A surface made largely of loops poses an awkward chemical problem: a binder has to cover greasy side chains while also satisfying the exposed backbone groups and charges among them. The target here was such a site on the vanillate O-demethylase oxidoreductase VanB from Lysobacter lacus, and the binder was an 80-residue helical miniprotein. Nothing was tested at the bench, so all structures and changes in binding are computed predictions.

Target sequence: MQATTDAIERSIVINAPRERVWRALTDTTEFGTWFGAKLQGQSFTAGQRVRGPITSCGHEHIDFDVVVERIEPQTVLAYRWHPYPVDPSVDYSAETPTLVTFTLSEAPDGATRVTVVESGFEQVPPARRLEAFRMNDRGWAAQLDCLARHVEHA

Starting binder: SRRRLTAEELRANPEARQLLREIRDLYRRAQRDPEARAGAAARYRELVDRLFALIDKYNVPAEDFFTGWYAYAIIEQRRR

At the start, the binder's second helix lay against the target's His61 and its loop around Pro88. A binder loop, Phe65 to Tyr70, followed the target's Cys57 to His59 and reached a patch lined by Phe35, Trp81 and Trp140. This design was the first lead.

Round 1 made the mutations Thr67Glu, Tyr70Trp and Gln77Met. With these, the binder was predicted to grip the target about as tightly as the current lead did. Glu67 kept hydrogen bonds to the target's Cys57 but lost the one to His59. Trp70 reached the target's Ile54 and Ile62, giving up tyrosine's bonds to Tyr84 and Asn136, while Met77 made no lasting contact. New nonpolar contact may have offset the lost bonds. The lead stayed unchanged.

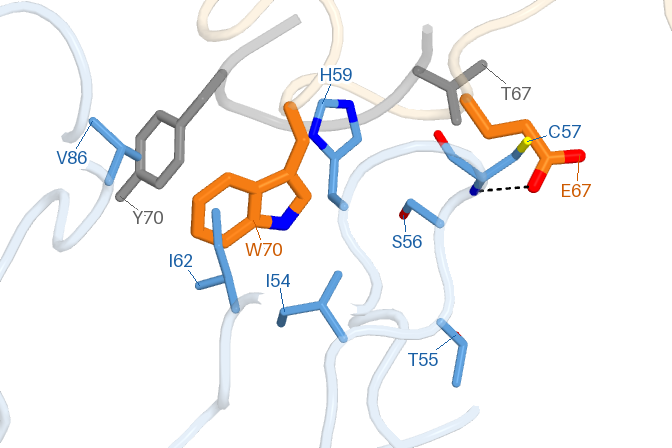
Tyr70Trp and Thr67Glu near the target's Ile54, Cys57, His59 and Ile62, with old side chains gray, new ones orange and target residues blue. The close-ups each come from a single predicted structure, whose polar contacts are dashed; the text counts only contacts that most of the models share.

Round 2 paired Tyr27Trp with Ile74Ala. As far as predicted binding went, the pair was neutral. The broader ring at 27, in the second helix, added the target's Ile62, Pro85 and Asp87 to its neighbours but lost tyrosine's hydrogen bond to the Val86 backbone, apparently an even trade. Position 74 only grazed the target before and after. Neither mutation was kept.

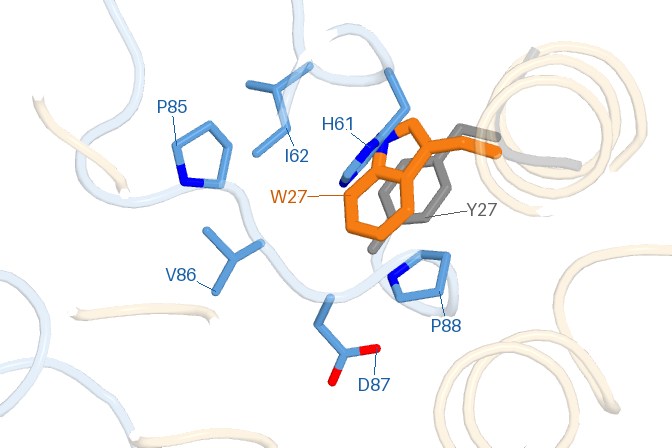
Tyr27Trp beside the target's His61, Ile62 and Pro85 to Pro88.

Round 3 combined Arg24Phe, Arg28Met and Tyr70Phe. The predicted outcome was a large loss of binding, and the variant could not be placed reliably on the target. Phenylalanine lacks the hydroxyl that lets tyrosine form side-chain hydrogen bonds, a plausible cost at 70. However, Arg24 had rested against the target's His61, and two positive charges disappeared too, so the cause remained open.

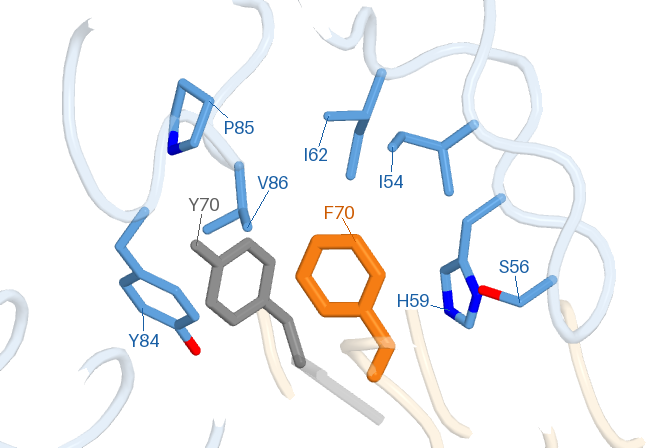
Tyr70Phe among the target's His59, Ile62, Tyr84, Pro85 and Val86.

Round 4 introduced Ile23His and Thr67Tyr, after which the modelled grip was looser than the current lead's. His23 still touched the target's His61. Tyr67 lay against the target's Ser56 and Cys57, but threonine's hydrogen bonds to the Cys57 backbone were gone. Since Glu67 had preserved those bonds without a penalty, this pairing may matter, though the more polar residue at 23 could also have contributed.

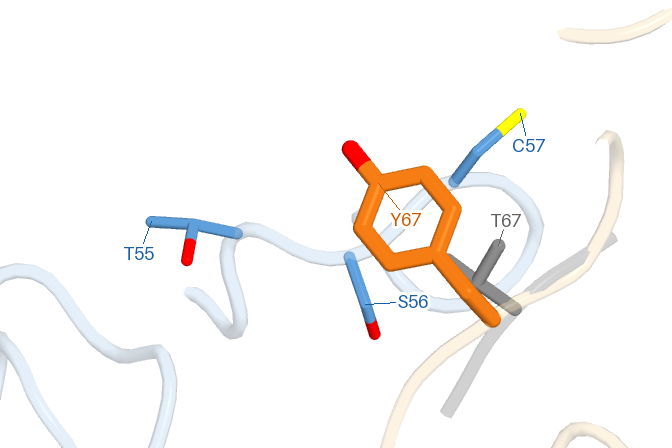
Thr67Tyr next to the target's Thr55, Ser56 and Cys57.

Round 5 brought Ile23Val, Ala30Arg and Ala41Gly, a set computed to be detrimental to binding. Arg30 gained hydrogen bonds to the backbone of the target's Pro88 and Val90, Val23 still met His61, and Gly41 stayed at the fringe. The contacts did not explain the decline, although glycine within the third helix may have loosened the binder's fold.

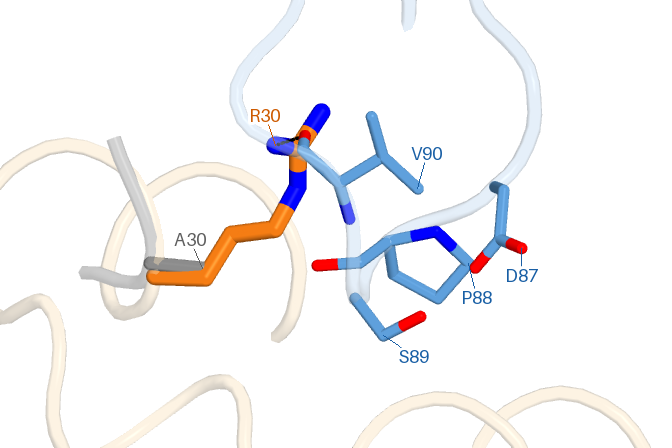
Ala30Arg beside the target's Asp87 to Val90.

Round 6 tried Tyr27Gln with Ala41Gly, and the result was a predicted loss of binding. Gln27 still reached the target's His61 and Pro88 but lost both the contact and the hydrogen bond with Val86. A flexible amide probably covered this surface less well than a ring, though Gly41 was again a possible contributor.

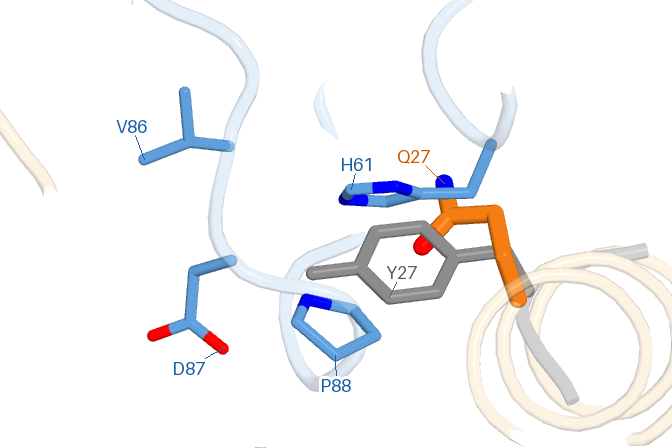
Tyr27Gln near the target's His61, Val86, Asp87 and Pro88.

Round 7 made Tyr27Glu, Arg37Met and Tyr70Leu. The binder was then expected to hold the target far more loosely than the current lead, and no dependable bound arrangement emerged. Together these mutations removed two interface rings and the charge that had paired Arg37 with the target's Asp91. Their separate costs could not be told apart.

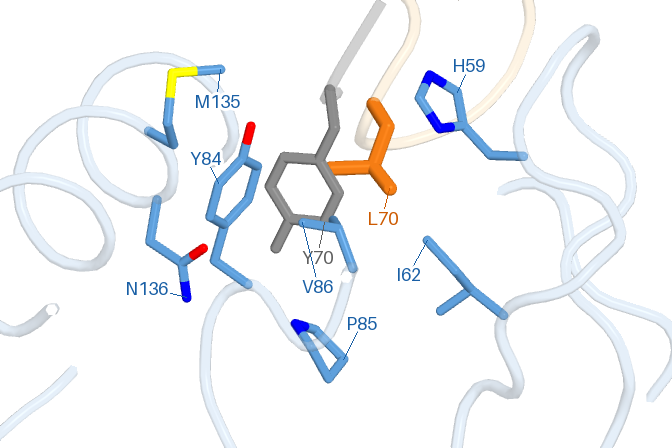
Tyr70Leu near the target's His59, Tyr84, Pro85, Met135 and Asn136.

Round 8 tested Arg37Lys and Phe66Asp. For predicted binding, they were strongly detrimental. Lys37 kept its charge and still touched the target's Ser89, yet lost the salt bridge to Asp91. Asp66 abandoned phenylalanine's contact with the target's Gly58, the binder shifted, and Thr67 lost its bonds to Cys57. Exchanging a ring for a charge may have unsettled the whole binder loop.

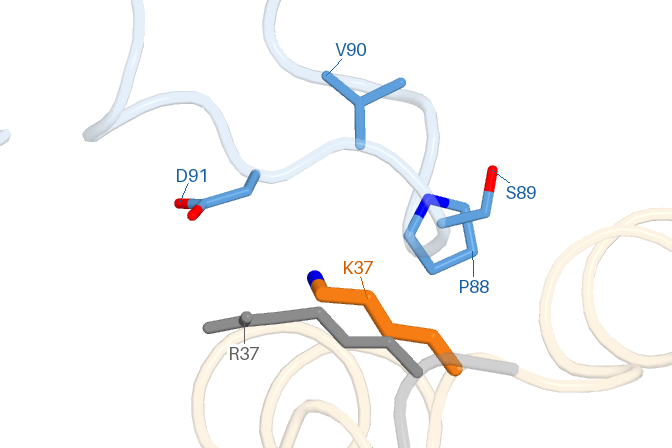
Arg37Lys beside the target's Pro88, Ser89, Val90 and Asp91.

Round 9 joined Gln31Val to Ala71Val, and the computed outcome was a large loss of binding. Gln31 had only brushed the target's Arg51, and Val31 made no persistent contact. At the start of the fourth helix, Val71 lost alanine's backbone hydrogen bond to the target's His59. A branched side chain may fit poorly there, but these small contact changes hardly accounted for so large a drop.

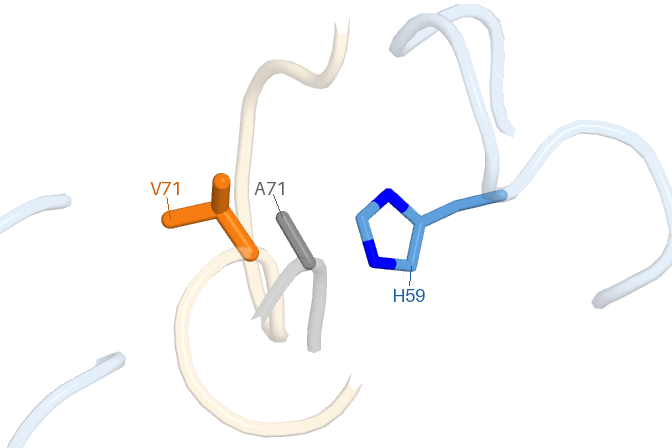
Ala71Val next to the target's His59.

Round 10 applied Ala41Thr, Trp69Ile and Tyr72Asp, leaving a predicted grip looser than the current lead's. Thr41 formed hydrogen bonds to the target's Asp87 and Ser89, and Asp72 made a salt bridge with Arg138. Ile69 stayed in the target's aromatic patch but lost contact with Asn136 and the hydrogen bond to Gln143. The new polar links, which must compete with water, may not have repaid the loss of a flat ring.

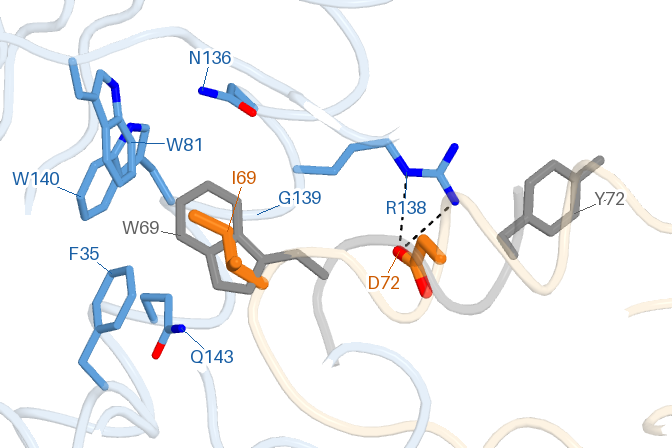
Trp69Ile and Tyr72Asp near the target's Phe35, Trp81, Arg138, Trp140 and Gln143.

Round 11 combined Tyr27Trp, Tyr70Trp and Gln77Met. In the model, the combination was beneficial to binding. Trp27 covered the target's His61 and Val86 to Pro88, while Trp70 spread over Ile54, His59, Ile62, Pro85 and Val86. Met77 had no consistent partner, and Ala71 lost its bond to the target's His59. All three mutations had appeared in neutral rounds, so the gain may have come from having both large rings together, or from shedding their earlier companions. This design became the current lead.

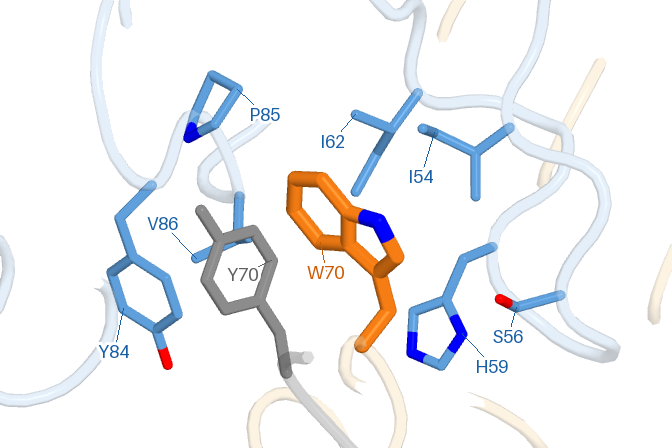
Tyr70Trp among the target's Ile54, His59, Ile62, Pro85 and Val86.

Round 12 made Trp69Phe and Ala71Gly, and the predicted outcome was no real change in binding. In the current lead, Trp69 touched only the target's Asn136, Gly139 and Gln143; the smaller Phe69 also reached Phe35, Trp81 and Trp140. Gly71 remained marginal, while Thr67 lost a hydrogen bond to the target's Cys57 and Trp70 lost its bond to His59, perhaps cancelling the closer fit. The lead was retained.

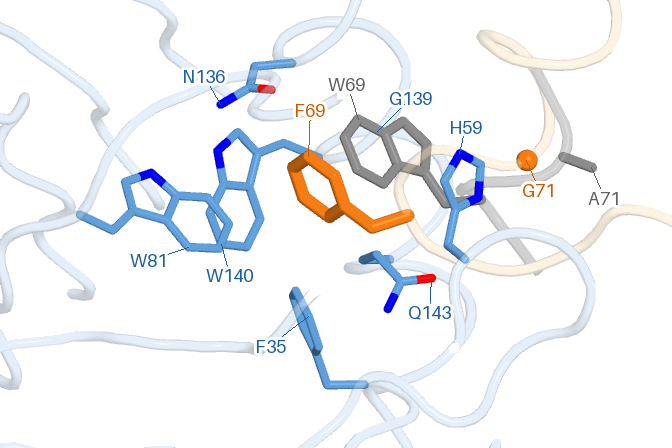
Trp69Phe and Ala71Gly with the target's Phe35, His59, Trp81 and Trp140.

Round 13 paired Val48Met with Trp69Phe. With both in place, the binder was predicted to grip more tightly than the current lead. Phe69 again filled the aromatic patch and Trp70 again gained the target's Trp81 and a hydrogen bond to Asn136, this time without those losses at Cys57 and His59. Phenylalanine probably fitted better beside the enlarged residue 70. Position 48 had no stable target contact, but an effect through the binder's fold could not be excluded. Both mutations were carried forward.

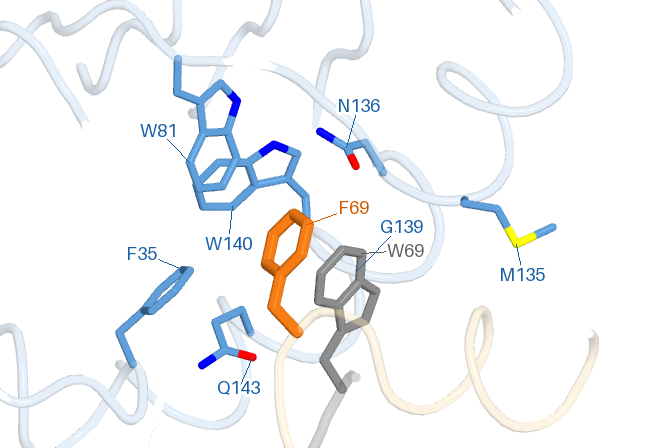
Trp69Phe among the target's Phe35, Trp81, Asn136, Gly139, Trp140 and Gln143.

Round 14 introduced Ile23Gln, Arg24Lys and Ala30Arg, which proved detrimental to modelled binding. Gln23 and Lys24 still met the target's His61, and Arg30 again bonded to the Pro88 and Val90 backbone, while the binder's Arg80 lost a hydrogen bond to Tyr84. Arg30 had now accompanied two declines, but each time Ile23 had also been replaced, so neither could be singled out.

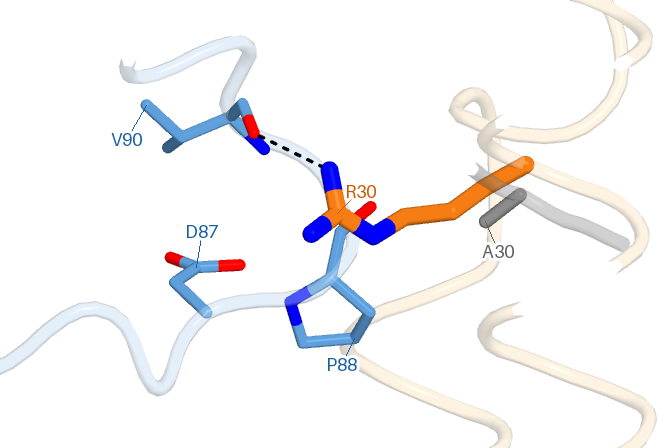
Ala30Arg near the target's Asp87, Pro88 and Val90.

Round 15 tried Ala40Pro and Arg80Tyr, and the result was a large predicted loss of binding. Pro40 lost alanine's contact with the target's Pro88, as did the nearby binder residue Tyr44, suggesting that proline distorted the third helix. At the binder's end, Tyr80 gave up arginine's hydrogen bond to the target's Tyr84 and its salt bridge with Glu131.

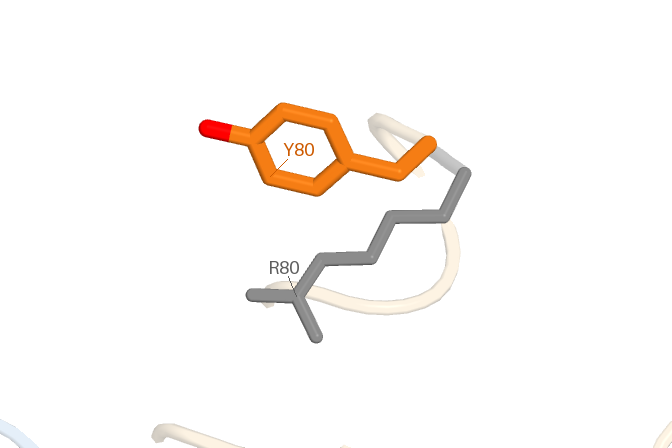
Arg80Tyr, with the old binder laid onto the new pose and no target residue near enough to draw.

Round 16 made Ala40Ser, Ala71Gly and Glu76Lys. The binder was then predicted to hold the target more tightly than the current lead did. Ser40 kept the contact with the target's Pro88 and added hydrogen bonds to the Pro88 and Ser89 backbone, a plausible though unisolated source of the gain. Gly71 only skimmed the target's His59, and Lys76 made no lasting contact. Arg80 lost both its polar links here too, which pointed to proline as the likelier problem in the previous round. All three mutations were kept.

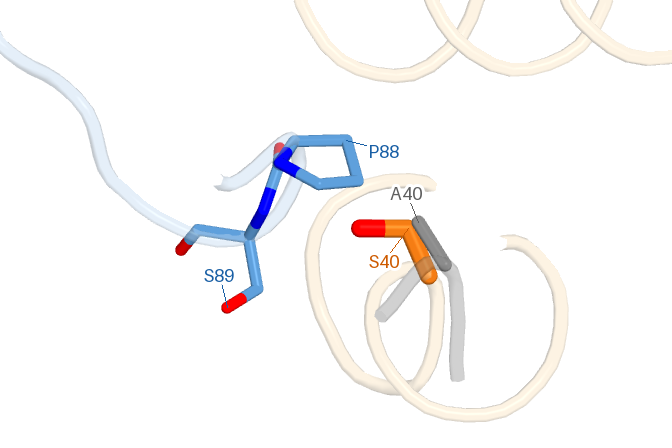
Ala40Ser beside the target's Pro88 and Ser89.

That design was the best overall, with a confidently modelled interface and far better predicted binding than the start. It carried Tyr27Trp, Ala40Ser, Val48Met, Trp69Phe, Tyr70Trp, Ala71Gly, Glu76Lys and Gln77Met.

Final binder: SRRRLTAEELRANPEARQLLREIRDLWRRAQRDPEARAGSAARYRELMDRLFALIDKYNVPAEDFFTGFWGYAIIKMRRR

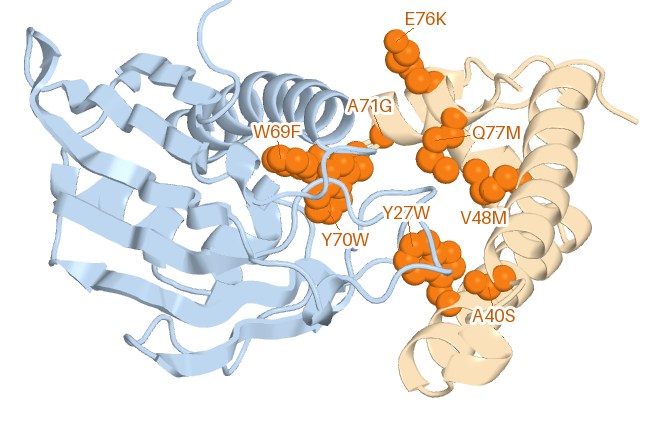
The whole final complex, with the target pale blue, the binder pale orange and side chains that differ from the start as orange spheres.

For this target, the predictions favored three aromatic anchors on the binder: tryptophan at 27 across the target's His61 and Val86 to Pro88, tryptophan at 70 between His59 and Pro85, and, alongside it, phenylalanine at 69 against Phe35, Trp81 and Trp140. Around these, they favored keeping Phe66 and the backbone pairing of Thr67 with the target's Cys57, isoleucine at 23, arginine at 37, a small hydroxyl side chain at 40, and alanine or glycine at 71. Designs fared worse when they carried non-aromatic residues at 27, 66, 69 or 70, proline at 40, glycine at 41, arginine at 30 or valine at 71, though always in company with other mutations. Added hydrogen bonds and salt bridges were no guarantee of a predicted gain; the favored designs kept the rings well seated and the binder's loop in register with the target's.